Sequence variants of a 72-residue minibinder against an alpha/beta hydrolase fold-3 domain-containing protein

The target was an alpha/beta hydrolase fold-3 domain-containing protein from Mesangiospermae, possibly one domain of a longer chain. Everything below was calculated: a structure prediction model, not a laboratory assay, supplied both the complexes and the verdicts on them, and whether any design really binds is unknown.

Target sequence: MSLIAEAPNFLKLYSDGSVKRFDPEIVPASLESTKGYKSKDVIIDSSKPITGRIFLPDYPTSSKKLPLLVYFHGGGFCIGSTTWLGYHNFLGDFSVTSQSIILSVDYRLAPEHRLPIAYEDCYTSLEWLGDQVSCEPLLQQIDLTRVFLSGDSAGGNIAHHVAVKAIQNNECPLKIKGLMLIHPYFGSEKRTKNEMADESIKDVAMNDMFWRLSIPEGLNRDYFGCNFEKTDLSTSVWSKFPAIGVYVAGKDFLKERGVRYAEFLKKKGVKEVELVEAKEETHVFHVYYPESCATRLLQNQMSLFMEKY

Starting binder, the first incumbent: DIEDVVDELRRILERVYDNRDDDNDYEVESSRHGDGNRFTVKVKSRRSGDSVEYEYENGNKTIRFYSSDDDD

This is the structural model for those sequences.
Amino acid sequence: MSLIAEAPNFLKLYSDGSVKRFDPEIVPASLESTKGYKSKDVIIDSSKPITGRIFLPDYPTSSKKLPLLVYFHGGGFCIGSTTWLGYHNFLGDFSVTSQSIILSVDYRLAPEHRLPIAYEDCYTSLEWLGDQVSCEPLLQQIDLTRVFLSGDSAGGNIAHHVAVKAIQNNECPLKIKGLMLIHPYFGSEKRTKNEMADESIKDVAMNDMFWRLSIPEGLNRDYFGCNFEKTDLSTSVWSKFPAIGVYVAGKDFLKERGVRYAEFLKKKGVKEVELVEAKEETHVFHVYYPESCATRLLQNQMSLFMEKY
Amino acid sequence: DIEDVVDELRRILERVYDNRDDDNDYEVESSRHGDGNRFTVKVKSRRSGDSVEYEYENGNKTIRFYSSDDDD
Repeated sequence: MSLIAEAPNFLKLYSDGSVKRFDPEIVPASLESTKGYKSKDVIIDSSKPITGRIFLPDYPTSSKKLPLLVYFHGGGFCIGSTTWLGYHNFLGDFSVTSQSIILSVDYRLAPEHRLPIAYEDCYTSLEWLGDQVSCEPLLQQIDLTRVFLSGDSAGGNIAHHVAVKAIQNNECPLKIKGLMLIHPYFGSEKRTKNEMADESIKDVAMNDMFWRLSIPEGLNRDYFGCNFEKTDLSTSVWSKFPAIGVYVAGKDFLKERGVRYAEFLKKKGVKEVELVEAKEETHVFHVYYPESCATRLLQNQMSLFMEKY
Repeated sequence: DIEDVVDELRRILERVYDNRDDDNDYEVESSRHGDGNRFTVKVKSRRSGDSVEYEYENGNKTIRFYSSDDDD
């Protein structure tokens, strides 16, 4: 077997179809209290598989039912896991800060499972939640009128497309109240001015690699999953779109795409759009530095968003 | 710099709301809050009623988009 594709420090693809991914530090789920929260791994669909991790605060500050956040991790559709230290710590802390129940979803990864499989798997998690709210003890306190989707990078992209699917599907058991997209991952065949700059050459190469591994074979970056301007959605879908916070980082290669996404949504008639830039931060700083001041501020901003809606 | 922010917000109005440049028809409000470490600027098209708000606080820039039927 020979190496046929590589994202340095992230993954290698071989001619026999095998994929080697880097091994970050992982954390097991625990029902024993840790920093004010508990966590539990669940099986959403054993055949694919699709798994997840539930987070909840130990001692809710109110007797009221709690909002639900469904979170989709990043990693260019090709890497990532609910078990990664950065994701576990971020979501555990956010469960406490926001007083919410969180389901972090382990969807199937590209290139073994190219788009739209991640969208389908993550939508399945919503269906699973609808079935399990009465059965799973850790989910009994969910306020089903306050369901939010969130995700970073590729997970922000997933959250958008899952929300669209939920709006279009009358059988979806959950109504999405709001979206919080952290550094969302979008693109197109046409470059932005930033993407054409000489200093962007390495970022563009890596960006194109992740899209090439994740987009269905035979398609390009104008695939609707990648290029949000290639969706053909009715005005009624956009008018039903949830309130959305789009979070970008000032030193993130993807910032301009996130800004364009927020402006696109408002132009399409989405009623509540908020764009927040952490001017001095880099791509997915909340995952790399889950205990930093910048990450704590992001969590507070997201918590306030959830309180408002 | 307030003038730079106003220019940015006017360009956003033009891109998002298709507000054509109508040379003299923008309403600008600005204010400073807290101990001077938070400020806001809002630019509103008098013609359409659409507006965009810029808020700066603690290294963060927030842009909020309002349509004429979204007035608070």

Design 1 carried p.Ile63Met/p.Arg64His, both in the binder's fourth strand. Its predicted binding was much weaker than the incumbent's, which was kept. In the incumbent, Ile63 paired backbone to backbone with target Leu275 and covered that residue with its side chain, while Arg64 formed a salt bridge with target Glu274. The variant's placement was too uncertain for its contacts to be read. A likely factor was the loss of arginine's full positive charge opposite Glu274, but the two substitutions were not separated.

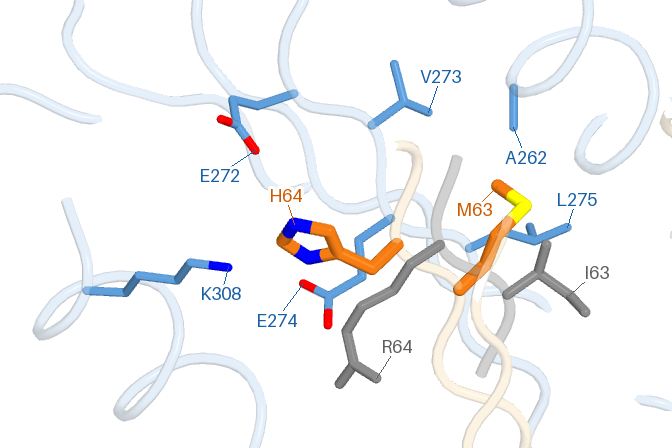
Close-up of p.Ile63Met/p.Arg64His laid onto the earlier design's pose, with old side chains gray, new ones orange and target residues blue, including Glu274, Leu275 and Lys308. Here and below, any dashes link polar atoms that lie close in one sampled model; the text counts only contacts that most of the models share.

Design 2 combined p.Arg15Lys, in the first helix, with p.Phe65Trp, in strand 4. Predicted binding was again much weaker, and the incumbent stood. Arg15 had bridged target Glu263, and Phe65 had lain against target Glu263, Lys266 and Val273 while its backbone hydrogen-bonded to Lys266. No reliable pose was returned. Lysine keeps the positive charge, so charge alone does not account for the result; tryptophan's greater bulk may have been hard to fit.

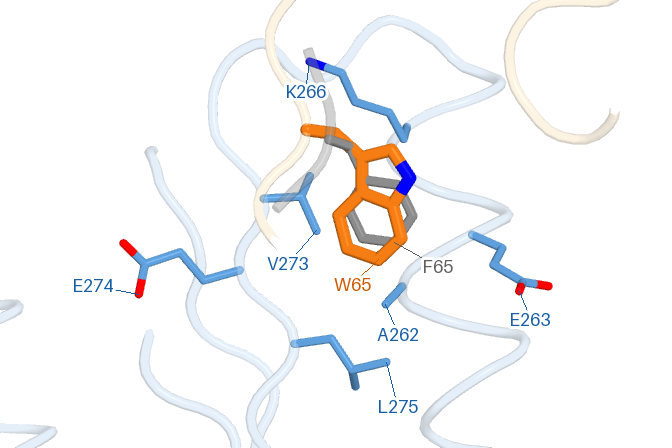
Close-up of p.Phe65Trp, with target residues including Glu263, Lys266 and Val273.

Design 3 brought together p.Val16Ala in helix 1, p.Phe65Arg in strand 4 and p.Asp70Phe in the loop near the C-terminus. It was much weaker by prediction and was not carried forward. All three original residues met target Lys266: Val16 and Phe65 through side-chain packing, Asp70 through a salt bridge. The model could not place the variant with confidence. Putting a positive charge near Lys266 while removing a negative one probably hurt, although the share of each substitution is unknown.

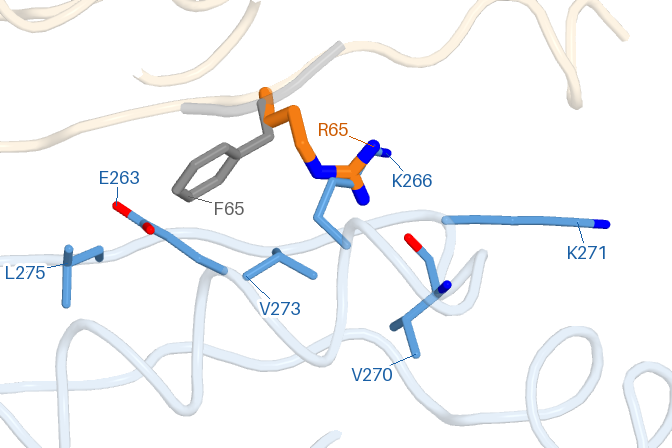
Close-up of p.Phe65Arg laid onto the earlier design's pose, with target residues including Glu263, Lys266 and Val273.

Design 4 held p.Tyr56Pro, in strand 3, and p.Ser67His, in the loop after strand 4. Predicted binding was much weaker, leaving the incumbent in place. Both original residues were marginal, Tyr56 just reaching target Lys279 and Ser67 just reaching target Lys266, so lost contacts explain little. Proline is poorly tolerated within strands, and damage to the binder's own fold is a plausible cause. The new pose was too unsure to test this.

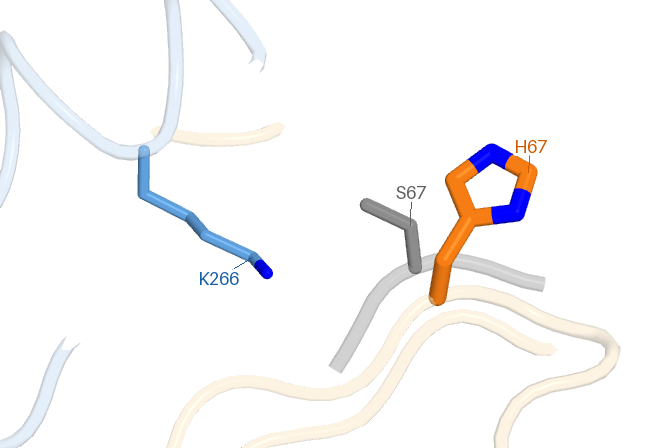
Close-up of p.Ser67His, with target residue Lys266.

Design 5 paired p.Gly59Tyr, in the loop before strand 4, with p.Phe65Asp. The model predicted much weaker binding, and the incumbent remained. Gly59 had shared a backbone-to-backbone hydrogen bond with target Lys279, and Phe65 had its packing on Glu263, Lys266 and Val273. No dependable pose followed. Aspartate offers no greasy surface to Val273 and adds a negative charge near Glu263, which may have contributed; the effect of Tyr59 cannot be told apart.

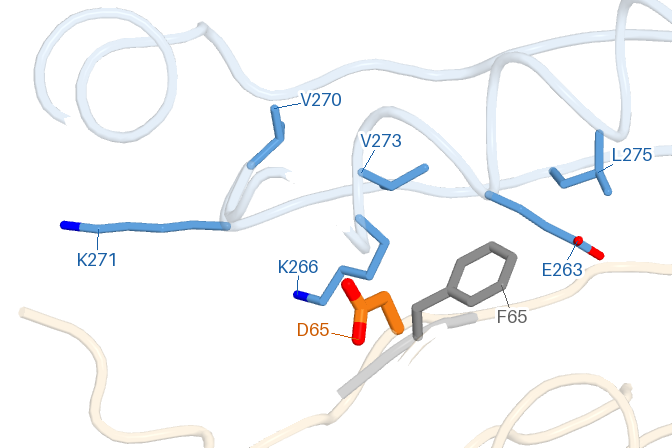
Close-up of p.Phe65Asp laid onto the earlier design's pose, with target residues including Glu263, Lys266 and Val273.

Design 6 contained p.Arg15Met in helix 1 and p.Asn60Gln/p.Thr62Ser in strand 4. By prediction it bound much more weakly than the incumbent, which was retained. Arg15 had supplied the salt bridge to target Glu263, Thr62 had packed on target Glu274 and Val276, and Asn60 had made only light contact with several target residues, among them Ala278, Leu297 and Gln301. The variant had no trustworthy placement. Uncharged methionine cannot replace the salt bridge, a probable but not isolated cause.

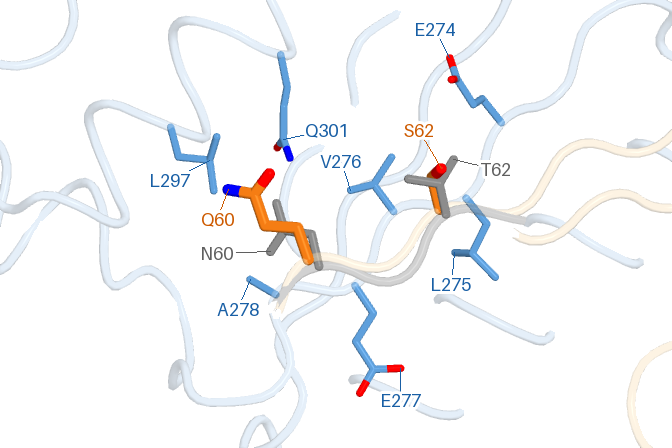
Close-up of p.Asn60Gln/p.Thr62Ser laid onto the earlier design's pose, with target residues including Glu274, Val276, Leu297 and Gln301.

Design 7 joined p.Arg15Asp in helix 1 to p.Lys61His in strand 4. Predicted binding was much weaker, so neither substitution was kept. Arg15 had bridged target Glu263; Lys61 had paired through its backbone with target Glu277 and rested its side chain on target Lys279. Confidence in the new pose was too low to list contacts. Aspartate would face Glu263 with a matching negative charge, which probably counted against the design, whatever histidine did.

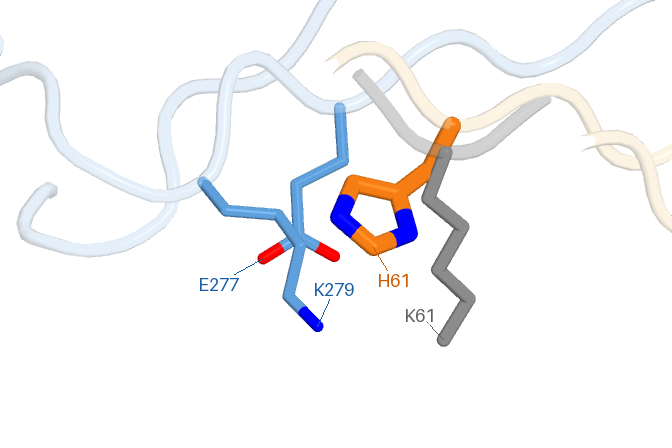
Close-up of p.Lys61His laid onto the earlier design's pose, with target residues Glu277 and Lys279.

Design 8 carried p.Phe65Asp with p.Asp70Tyr. Its predicted binding was much weaker, and the incumbent was unchanged. This time the binder was modelled in a different pose, in which Asp65 had no lasting contact with the target and Tyr70 lay against target Cys293. The old packing of Phe65 and the salt bridge from Asp70 to Lys266 were both gone. Losing an aromatic anchor and a charge partner may have let the binder shift, though the pair was tested only together.

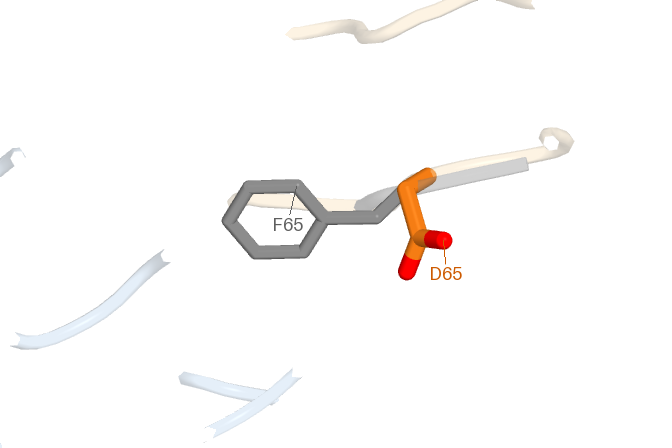
Close-up of p.Phe65Asp, with the old binder laid onto the new pose and no target residue near enough to be drawn.

Design 9 introduced p.Phe65Tyr/p.Ser67Arg/p.Asp70Glu. Predicted binding was stronger, and all three substitutions entered the new incumbent. Tyr65 kept the packing on target Glu263, Lys266 and Val273 and the backbone hydrogen bond to Lys266. Arg67 gained a side-chain hydrogen bond to the backbone of Lys266, where Ser67 had made only slight contact, and Glu70 preserved the salt bridge to Lys266. Elsewhere, binder Asn60 gained a hydrogen bond to target Gln301, while Thr62 lost its packing on Glu274. The new Arg67 bond is a reasonable source of the gain, but the three changes were not tested singly.

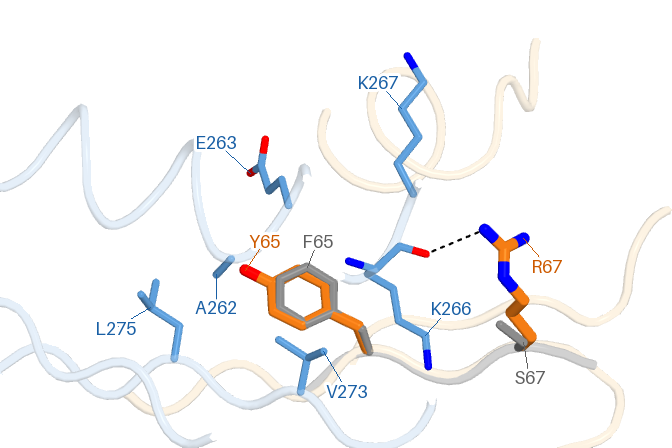
Close-up of p.Phe65Tyr/p.Ser67Arg, with target residues including Glu263, Lys266 and Val273.

Design 10 placed p.Tyr65Phe/p.Tyr66Asp side by side in strand 4. It was predicted to bind much more weakly than the new incumbent and was set aside. Tyr65 had its full set of contacts, whereas Tyr66 just reached target Lys266. No secure pose emerged. Phenylalanine had already occupied position 65 in the starting binder, so Asp66 is the likelier culprit, but the contacts do not show why.

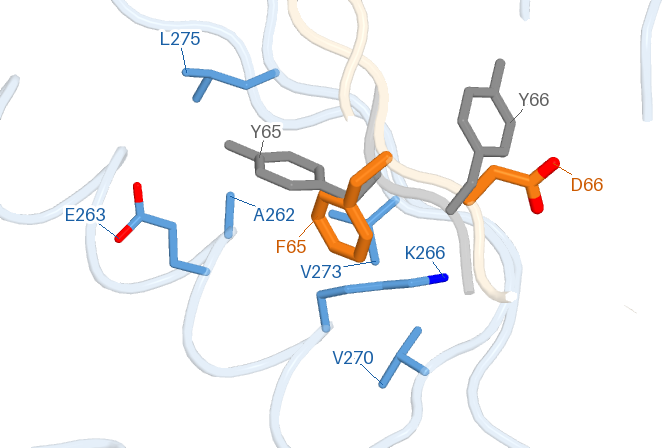
Close-up of p.Tyr65Phe/p.Tyr66Asp laid onto the earlier design's pose, with target residues including Glu263, Lys266 and Val273.

Design 11 had p.Tyr17Phe in helix 1 and p.Arg67Asp in the loop after strand 4. Much weaker predicted binding resulted, and the incumbent held. Tyr17 had packed on target Lys266, and Arg67 had hydrogen-bonded to that residue's backbone. The variant could not be placed reliably. Aspartate is shorter than arginine and may not have recovered that bond; the loss of tyrosine's hydroxyl is a second, unseparated possibility.

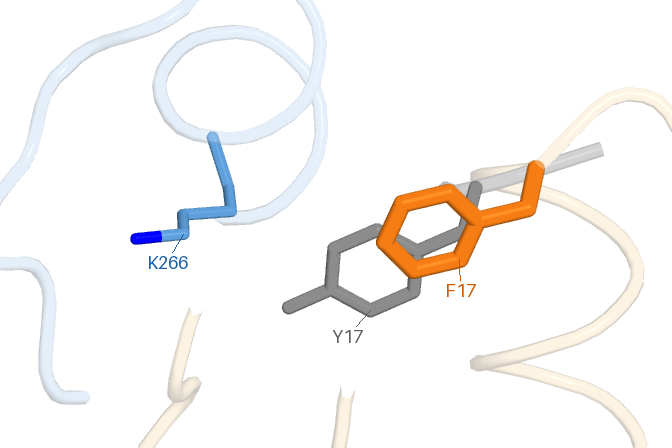
Close-up of p.Tyr17Phe laid onto the earlier design's pose, with target residue Lys266.

Design 12 combined p.Arg15Asn and p.Lys61Phe. Predicted binding was weaker, though without the collapse in confidence seen in many others, and the incumbent stayed. Asn15 lost the bridge to target Glu263 and only grazed target Lys267. Phe61 retained the backbone pairing with target Glu277 and the packing on Glu277 and Lys279, but lost the salt bridge that Lys61 had made with Glu277. Binder Arg11 picked up a salt bridge to Glu263, while binder Glu8 now sat near that same negative residue; Asn60 lost its bond to Gln301. Removing two positive charges that faced glutamates is the simplest explanation.

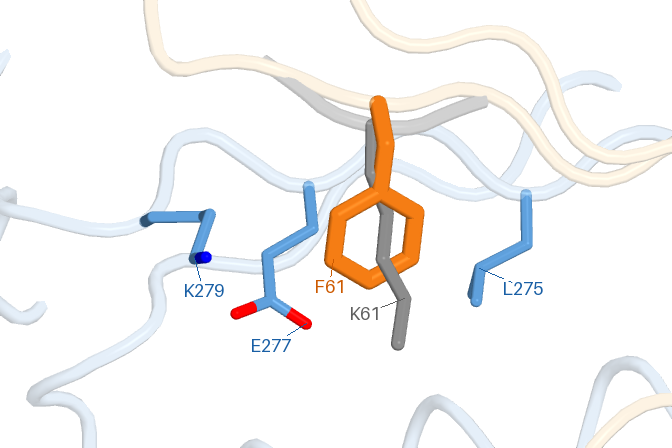
Close-up of p.Lys61Phe, with target residues Leu275, Glu277 and Lys279.

Design 13 carried p.Tyr17His in helix 1 and p.Glu70Gln in the C-terminal loop. Its predicted binding was much weaker, and the incumbent was kept. Both original side chains had engaged target Lys266, Tyr17 by packing and Glu70 by a salt bridge. The resulting pose was not reliable. Glutamine is close to glutamate in size but has no charge, so it could not maintain the bridge; the smaller ring of histidine may also have mattered.

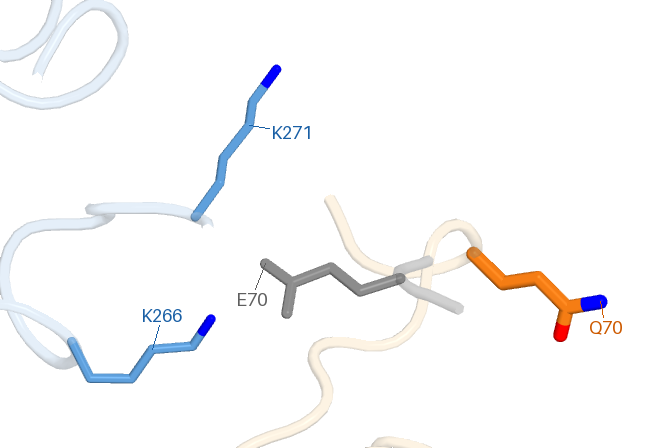
Close-up of p.Glu70Gln laid onto the earlier design's pose, with target residues Lys266 and Lys271.

Design 14 held p.Asn60Ile/p.Tyr66Phe, both in strand 4. Predicted binding was stronger, and both substitutions joined the incumbent. Ile60 gave up the hydrogen bond to target Gln301 and instead packed on target Ala278 and Leu297. Phe66, like Tyr66, made only slight contact with Lys266. Binder Tyr56 now packed on target Lys279, and Thr62 lost its packing on Val276. A greasy side chain suits Ala278 and Leu297, which may explain the gain, though Phe66 came with it.

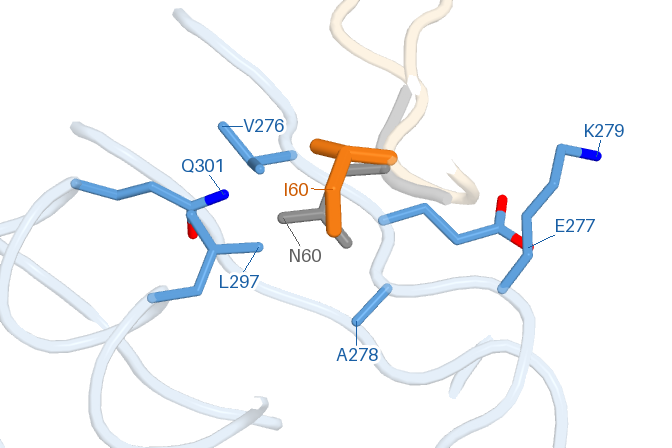
Close-up of p.Asn60Ile, with target residues including Ala278, Leu297 and Gln301.

Design 15 comprised p.Asp25Lys/p.Arg47Lys, both in loops, and p.Ile63Thr in strand 4. Predicted binding was much weaker, and the incumbent was retained. Residues 25 and 47 had no lasting contact with the target before or after. Thr63 kept backbone pairing with target Leu275 and added pairing with Glu277, but no longer packed on Leu275, and the binder adopted a different pose. Threonine is smaller and more polar than isoleucine, a probable reason for the poorer fit.

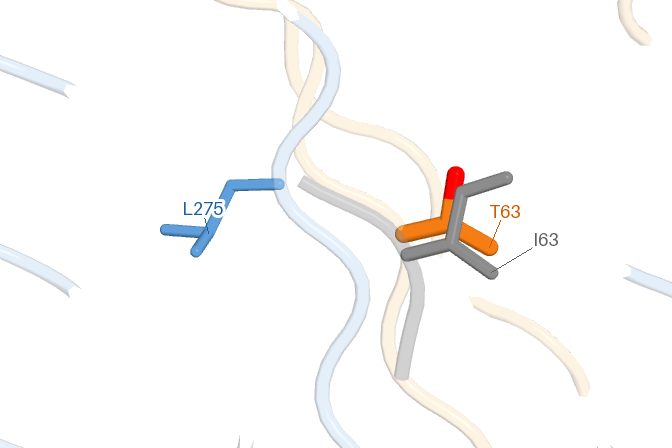
Close-up of p.Ile63Thr, with the old binder laid onto the new pose and target residue Leu275.

The best design overall was therefore the incumbent from design 14, with stronger predicted binding than the starting binder. It carried p.Asn60Ile/p.Phe65Tyr/p.Tyr66Phe/p.Ser67Arg/p.Asp70Glu.

Final binder: DIEDVVDELRRILERVYDNRDDDNDYEVESSRHGDGNRFTVKVKSRRSGDSVEYEYENGIKTIRYFRSDEDD

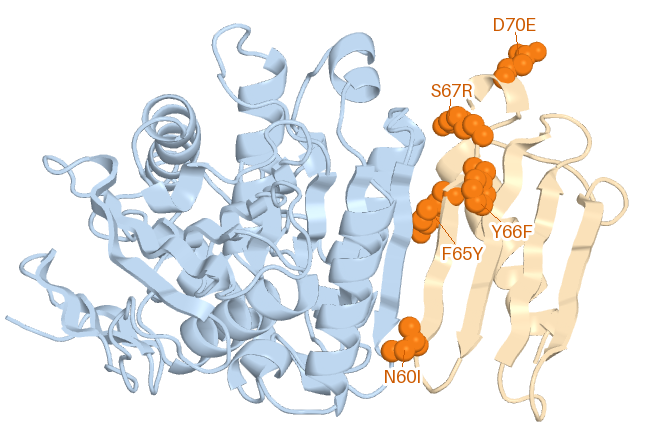
The whole final complex, with the target pale blue, the binder pale orange and the side chains that differ from the start shown as orange spheres.

The predictions favor a binder whose fourth strand pairs with the target strand around Leu275 and Glu277, flanked by a helix over Glu263 and Lys266. Position 63 should stay greasy and well filled: isoleucine served, while designs with methionine or threonine did worse. Position 65 wants an aromatic ring of moderate size; tyrosine and phenylalanine both appeared in well-placed complexes, whereas designs with tryptophan, arginine or aspartate failed. At position 60, isoleucine facing Ala278 and Leu297 is favored, with some doubt because it arrived with Phe66.

Charge should complement the target. Arginine at 15 is favored opposite Glu263, since every design replacing it fared worse, even with lysine. Arg64 opposite Glu274 and Lys61 opposite Glu277 are also worth keeping, although Arg64 lies near the like-charged Lys308. Arg67 is supported by its bond to the backbone of Lys266. An acidic residue at 70 is a more tentative choice: designs with phenylalanine, tyrosine or glutamine there did poorly, yet its salt bridge to Lys266 was not among the final complex's contacts. Val16 and Tyr17 are best left alone, as is Gly59. Proline at 56 and aspartate at 66 are best avoided. Nearly all these substitutions were tested in combination, so each lesson is a leaning, not a proven rule.